The target was a nucleotidyltransferase domain-containing protein from Bacillota.

Target sequence: MISDSEMEKYIEGWRRRADQARRRMEEQAREAFAAAKRLAGMLAAEPGVRRVWLYGSLAGYFKGYRRFEEDSDIDLAVEGLPPKDYFPVLARLNRELERNVDLIDLDACPAALKEAVQERGILLYERPELAADPCQRTAGPG

Starting nanobody, numbered sequentially along the chain: QVQLVESGGGLVQAGGSLRLSCAASGSIFSYSARGWYRQAPGKQRELVAAISGNGITEYADSVKGRFTLSRDNAKNTVYLQMNSLKPEDTAVYYCNVLNYRGYWGQGTQVTVSS

This is the structural model for those sequences.
């Protein structure tokens, strides 16, 4: 039926396919992260923006607590975006990528959500004067 | 999977009111931006109203002042209050995560008689 040599070939085939899937997933995650950084740059150019965070499954993947799915959304959180600019900016972000982009205004979120993003997310942008003023790091909107 | 369920449609006379609900379940993030869309027979689906996770709203010109979008993030539900309804508002109404490129629910029919 199946020899040791045939079994070894099946196992090797399984390992090869698993390795290819892993490398493809890693490549997709790196591409998505690079895209998130570009979107953070677009947000940073908007007047008033203080910080941009990556959160959700992509952030969790890079921090080691989530698996990444090929079509995962890019989930961004922003501090300092004026309310009038929210929908125009979100539309611009979604035009840049094939992936869905979601944007949350962290200034108006409950404290628990803001804390979760700050703890489990990845900071992509921080306005330079805020980085130089440690006292403002604890004065969140919530 | 992710599910969005529209409800609250019906038949009303012109000038009447309806309140639509969109309940989300599964993995839809409760603070994601949502939109209500509508599609009349023979027309393309159009965005009617949008709401951010923190309640910032935007409306199509054709409904501004008559429709009010709100959300209850604890229930992961958004609501569209439609007042001063016109026959031109007759359509199937859909909700979704804003700019989502996936599939759509069945929607809820709104019919406004003259």
């Amino acid at each position: 039926m199946i020899s040791d040599s045939e079994m070894e070939k099946y196992i090797e085939g399984w390992r090869r396919r698993a390795d290819q899937a892993r490398r493809r997933m890693e490549e997709q995650a790196r591409e998505a992260f690079a895209a998130a950084k570009r979107l953070a740059g677009m947000l940073a150019a908007e007047p008033g923006v203080r910080r941009v965070w990556l959160y959700g499954s992509l952030a969790g993947y890079f921090k080691g607590y989530r698996r990444f799915e090929e079509d995962s959304d890019i989930d961004l959180a922003v501090e300092g975006l004026p309310p009038k600019d929210y929908f125009p900016v979100l539309a611009r972000l979604n035009r840049e990528l094939e992936r869905n982009v979601d944007l949350i205004d962290l200034d108006a979120c409950p404290a628990a959500l803001k804390e979760a993003v700050q703890e489990r997310g990845i900071l992509l942008y921080e306005r330079p004067e805020l980085a130089a003023d440690p006292c403002q790091r604890t004065a969140g909107p919530g | 999977q992710v599910q969005l369920v529209e409800s609250g449609g019906g038949l009303v006379q012109a000038g009447g009111s309806l309140r639509l609900s969109c309940a989300a379940s599964g993995s839809i993030f409760s603070y994601s931006a949502r939109g209500w869309y509508r599609q009349a027979p023979g027309k393309q689906r159009e965005l009617v109203a949008a709401i951010s996770g923190n309640g910032i709203t935007e409306y199509a010109d054709s409904v501004k002042g008559r429709f009010t979008l709100s959300r209850d993030n604890a229930k992961n539900t958004v609501y569209l209050q439609m007042n001063s309804l016109k026959p031109e508002d007759t359509a199937v109404y859909y909700c979704n995560v804003l700019n989502y490129r996936g599939y759509w629910g069945q929607g809820t029919q709104v019919t406004v008689s003259s």

All structures and changes in binding described here were computed, not measured.

After F29D/Y100G, the binder was predicted to hold the target far more loosely than the starting design, which remained the reference. In CDR1, F29 had rested against target Y55, I104 and L113, while Y100 in CDR3 lay against target N100. The variant could not be placed reliably. A carboxylate probably suited the hydrophobic patch poorly, but the loss of the tyrosine may also have mattered.

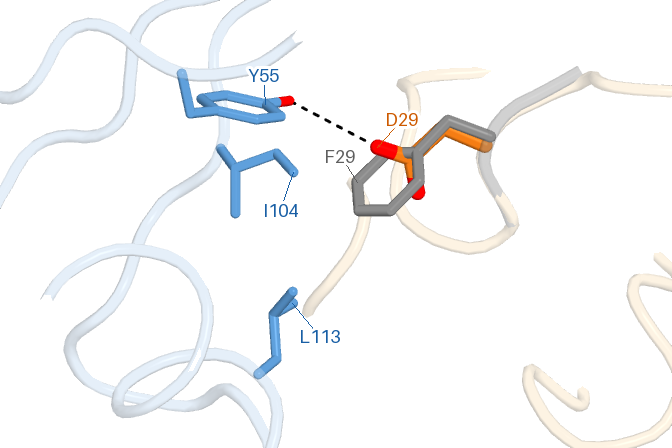
F29D is shown with target Y55, I104 and L113, with the old side chain gray, the new one orange and target residues blue. These views use one predicted model apiece and draw its polar contacts as dashes; the text follows the consensus of the predictions, so the two can differ.

The F29W/E58K/Y100R variant was classified as affinity-enhancing in the prediction and became the reference. W29 gave up the contacts of F29 and only grazed target D102, so an aromatic ring on that patch was evidently dispensable. K58 in CDR2 still lay against target F87, and R100 against target N100. Binder R101 gained a hydrogen bond to the backbone of target R99, which may have helped, although no single substitution could be credited.

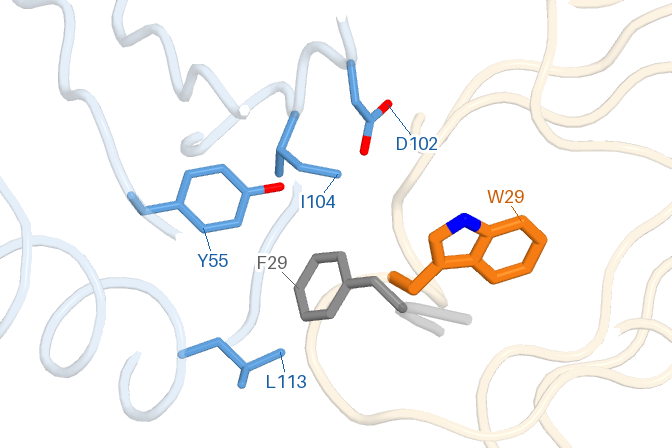
F29W is shown with target Y55, D102, I104 and L113.

The S52V variant, built from this reference, was modelled as much the weaker binder. The small CDR2 serine had fitted against target Y86 and F87. With valine, the binder adopted a different pose, in which residue 52 merely brushed target Y86, L90, D102 and L103. The original site probably had little room for a branched side chain.

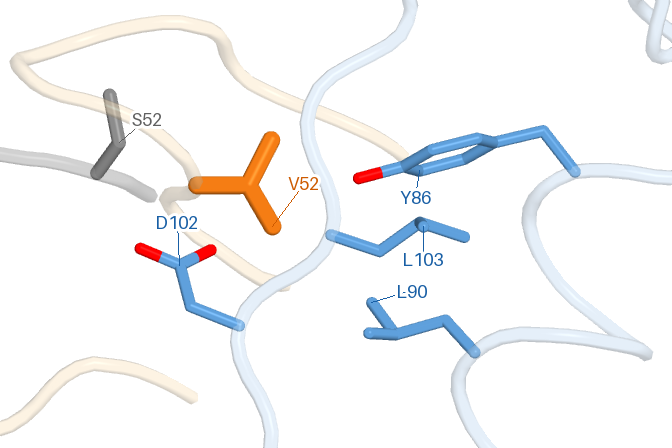
S52V is shown with target Y86, L90, D102 and L103, with the old binder superimposed on the new pose.

Variant V97F/N99Y behaved computationally as an improved binder, and both CDR3 substitutions were carried forward. Whereas N99 had touched target N94, Y99 extended along the helix over L90, A91 and N94. V97 had skimmed target D102, and F97 made no lasting contact. Binder Y103 also gained a hydrogen bond to target D71. The tyrosine ring's coverage of nonpolar surface was a plausible cause, though F97 may have contributed indirectly.

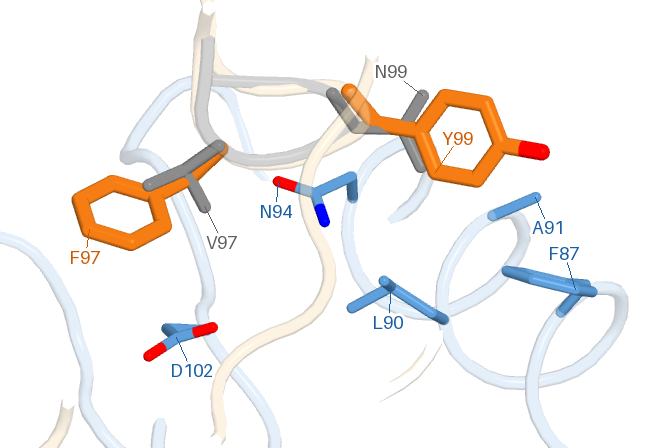
N99Y and V97F are shown with target F87, L90, A91, N94 and D102.

For L98I/R100S/Y103K, predicted target binding was greatly diminished. I98 kept the leucine's contacts with target F87 and L90, and binder A33 gained one with F87. S100 formed a hydrogen bond to target N100 but lacked the salt bridge that R100 made to target D73 in the reference. K103 lost the hydrogen bond to target D71. Losing these links to acidic loop residues may have outweighed the gains.

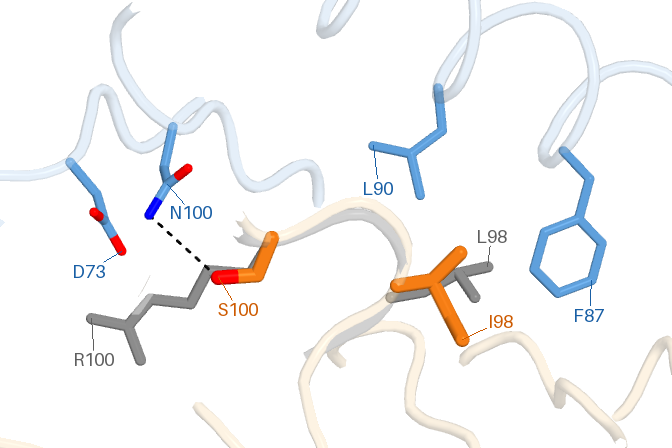
L98I and R100S are shown with target D73, F87, L90 and N100.

After I56Y/R101V, the binder was expected to grip the target more loosely than the reference did. Y56 in CDR2 met target P83 and F87, as isoleucine had. R101 had lain against target E98 and hydrogen-bonded to the backbone of target N94, L97, E98 and R99, whereas V101 retained only the main-chain bond to target N100. Valine's side chain cannot donate hydrogen bonds to carbonyls, making it the likelier cause.

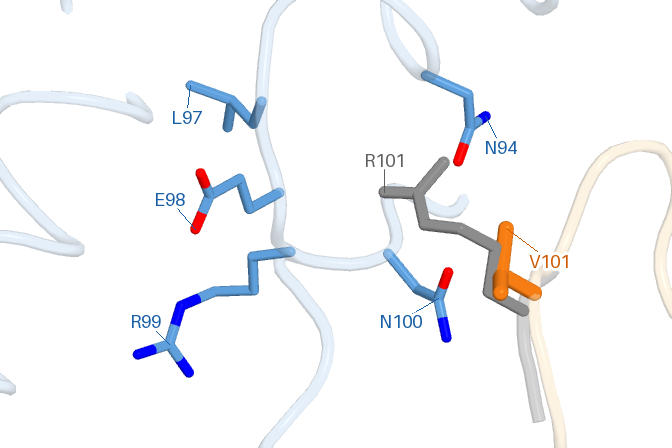
R101V is shown with target N94, L97, E98, R99 and N100.

The prediction classed I56W/L98D as strongly affinity-reducing. In the reference, I56 touched target P83 and F87, and L98 touched target F87 and L90. No dependable pose emerged for the variant. Burying a charge against this nonpolar helix face would be costly, and tryptophan may have crowded it, but the two effects could not be separated.

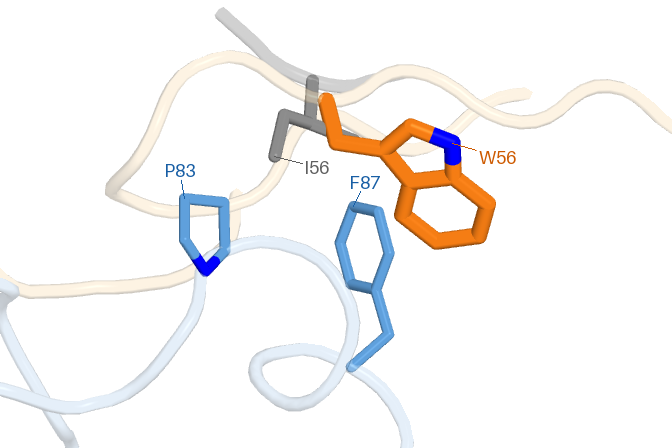
I56W is shown with target P83 and F87, with the variant superimposed on the earlier design's pose.

Built from the same reference, S32F/K58L was by far the weaker binder in the model. In CDR1, F32 exchanged the serine's hydrogen bond to target D102 for packing against Y55, D102 and I104, while L58 stayed on target F87. Binder N54 shifted from target A108 to P83, binder R100 gained a salt bridge to D102, and binder Y103 lost its bond to D71. Covering a carboxylate with a ring while removing its hydroxyl partner may have been unfavorable.

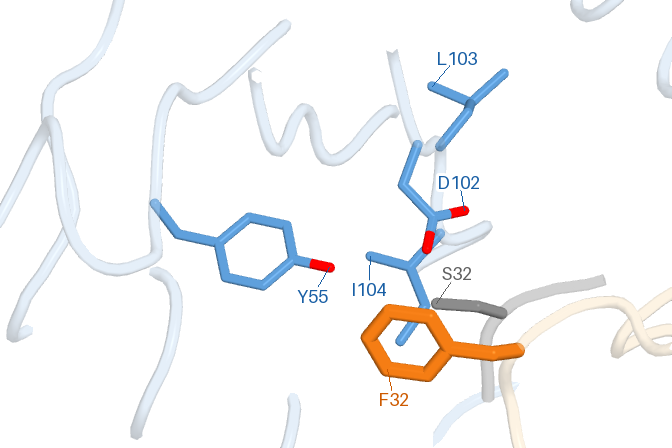
S32F is shown with target Y55, D102, L103 and I104.

Variant Y31L/Y99M was predicted to behave as a severely compromised binder. Y31 in CDR1 had spanned target C109, P110 and L113, but leucine reached only L113. M99 kept target A91 and N94 while losing L90, and the bond from binder Y103 to target D71 disappeared. Both aliphatic replacements seemed to cover the target less well than the broad rings had.

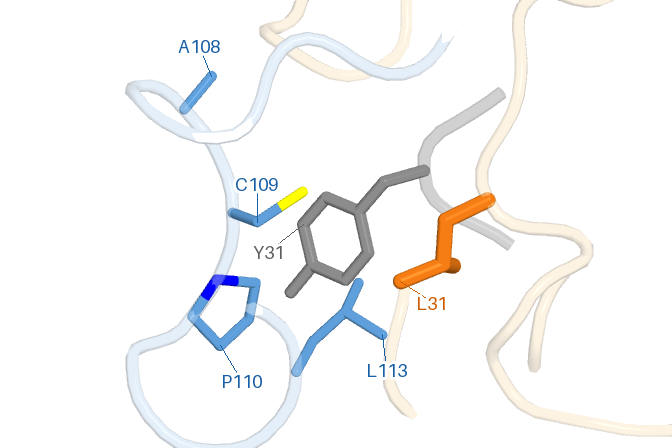
Y31L is shown with target A108, C109, P110 and L113.

With T57I/R100P, computed target binding fell sharply. T57 had only grazed target F87, and I57 found no stable partner. P100 met target N94 in place of the arginine's partners, D73 and N100. In the binder's CDR3, L98 left target F87 and L90 for D102, Y99 traded L90 for F87, and G102 gained a main-chain bond to N100. Proline's constrained backbone may have displaced the loop.

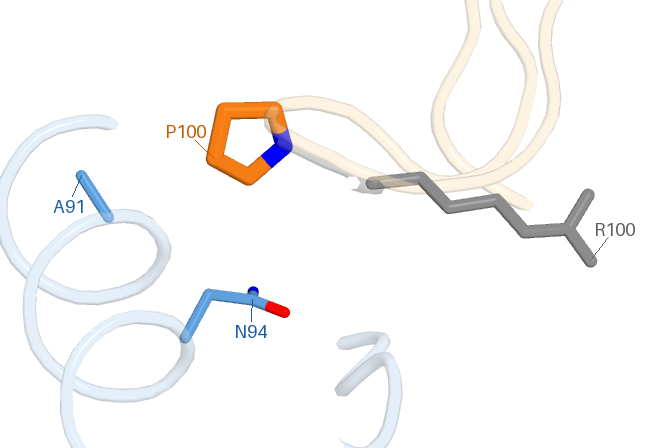
R100P is shown with target A91 and N94, with the old binder superimposed on the new pose.

After S32W/A33F, the binder's predicted hold on the target was far looser than that of the reference. S32 had hydrogen-bonded to target D102, and A33 had nestled against target Y86. The variant's placement was too uncertain to assign contacts. Adjacent large rings probably exceeded the space beneath this part of CDR1.

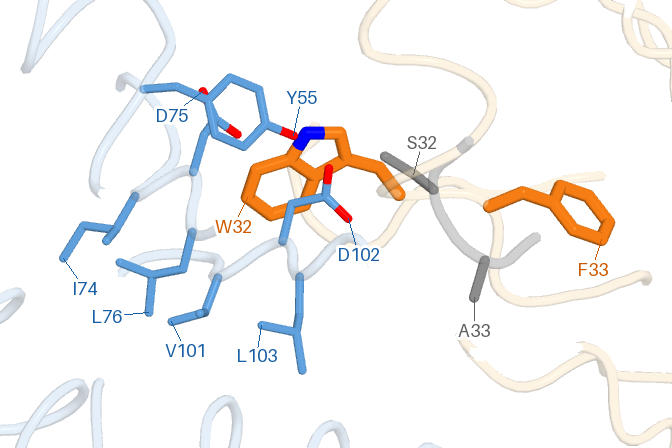
S32W and A33F are shown with target Y55, I74, D75, L76, V101, D102 and L103, with the variant superimposed on the earlier design's pose.

Variant N54G was predicted to be affinity-enhancing and became the reference. The CDR2 asparagine had rested on target A108, which glycine scarcely reached. The contacts did not explain the gain. Glycine may have eased the turn of the loop or spared it the partial burial of an amide.

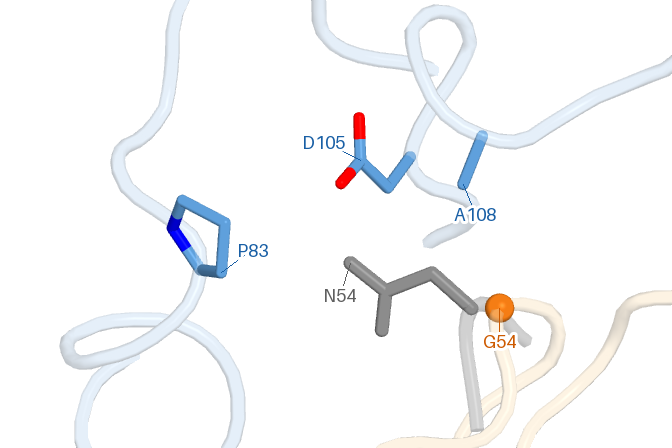
N54G is shown with target P83, D105 and A108.

The Y31F/Y99G/R101P variant, made from the new reference, was computed to be a much weaker binder. F31 preserved the contacts with target C109, P110 and L113. G99 lost the packing on target L90, A91 and N94 and instead bonded, backbone to backbone, with target V101. P101 lost the arginine's hydrogen bonds and only skimmed target N100. These CDR3 losses probably dominated, even though binder R100 gained contacts with target D73 and D102 and a salt bridge to D75.

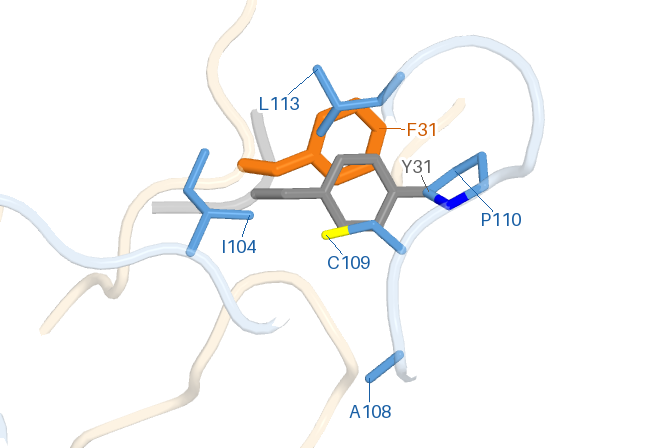
Y31F is shown with target I104, A108, C109, P110 and L113.

Variant A33S behaved as a compromised binder in the prediction. Serine kept the alanine's contact with target Y86 and added a hydrogen bond to it, so the contacts alone did not account for the decline. The new bond may not have repaid the cost of stripping water from the hydroxyl.

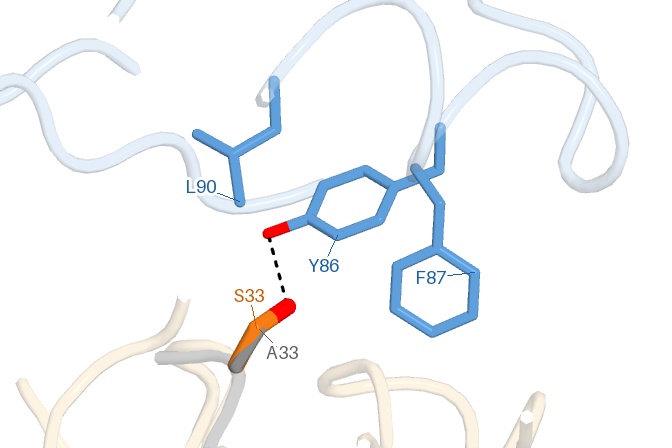
A33S is shown with target Y86, F87 and L90.

For Y31H/T57Y/R100S, modelled target binding was greatly diminished. H31 retained target P110 and L113 but lost C109. Y57, like threonine, hardly reached target F87, and S100 kept only a trace of the arginine's contact with target N100. Binder W29 and I56 gained contacts with target Y55 and Y86, respectively, but binder S52 lost F87 and binder R101 lost its bond to the E98 backbone. The smaller side chains at 31 and 100 may have shared the blame.

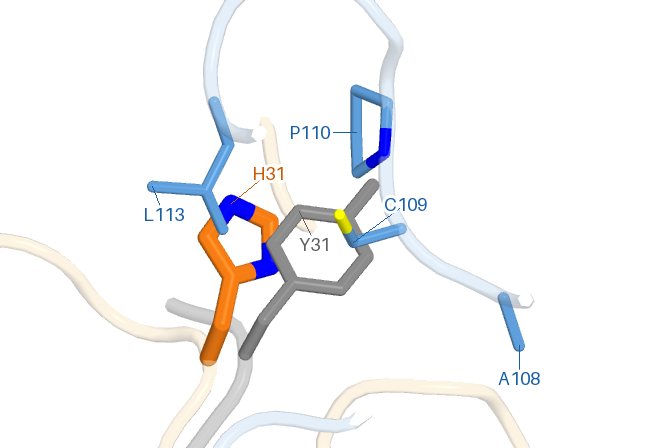
Y31H is shown with target A108, C109, P110 and L113.

After I56L, the binder was predicted to hold the target about as tightly as the reference, which was retained. Leucine stayed against target F87 but lost P83, suggesting that the P83 contact contributed little.

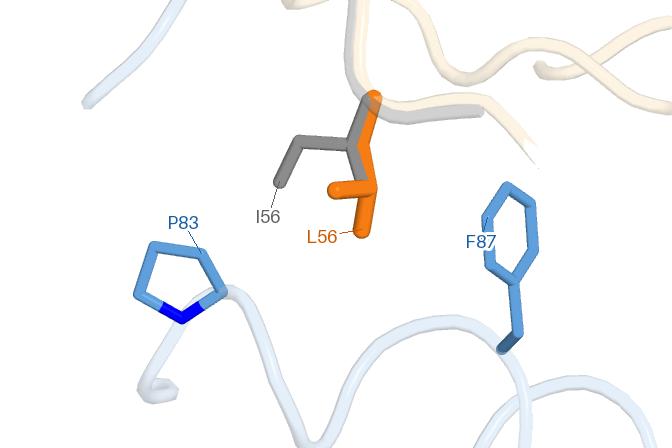
I56L is shown with target P83 and F87.

The best design overall was F29W/N54G/E58K/V97F/N99Y/Y100R. It had a confidently modelled interface and was predicted to bind far better than the starting nanobody.

Final sequence: QVQLVESGGGLVQAGGSLRLSCAASGSIWSYSARGWYRQAPGKQRELVAAISGGGITKYADSVKGRFTLSRDNAKNTVYLQMNSLKPEDTAVYYCNFLYRRGYWGQGTQVTVSS

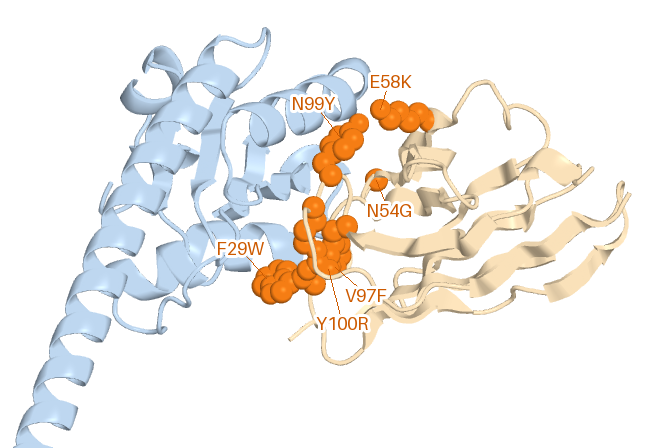
The whole final complex is shown with the target pale blue, the binder pale orange and the side chains that differ from the start as orange spheres.

The predictions favored a binder that covered the target helix from P83 to N94 with largely nonpolar surface. Binder A50, S52, I56, K58 and L98 surrounded target F87, and leucine served about as well as isoleucine at 56. Aromatic rings appeared to suit binder position 99, over target L90, A91 and N94, and position 31, over target C109, P110 and L113. The favored polar anchors were arginine at 101, bonding to the target backbone at the end of the helix, and serine at 32, bonding to target D102. Arginine at 100 lay beside target N100, and every variant that replaced it fared much worse, though always alongside other substitutions.

Single substitutions gave the clearest evidence, and it favored small binder residues: alanine over serine at 33, serine over valine at 52, and glycine over asparagine at 54. With less certainty, the combined variants argued against large rings at 32 and 33, aspartate at 29 or 98, smaller side chains at 31 and 99, and proline at 100 or 101. Added contacts did not reliably improve predicted binding, particularly when established packing or hydrogen bonds were lost with them.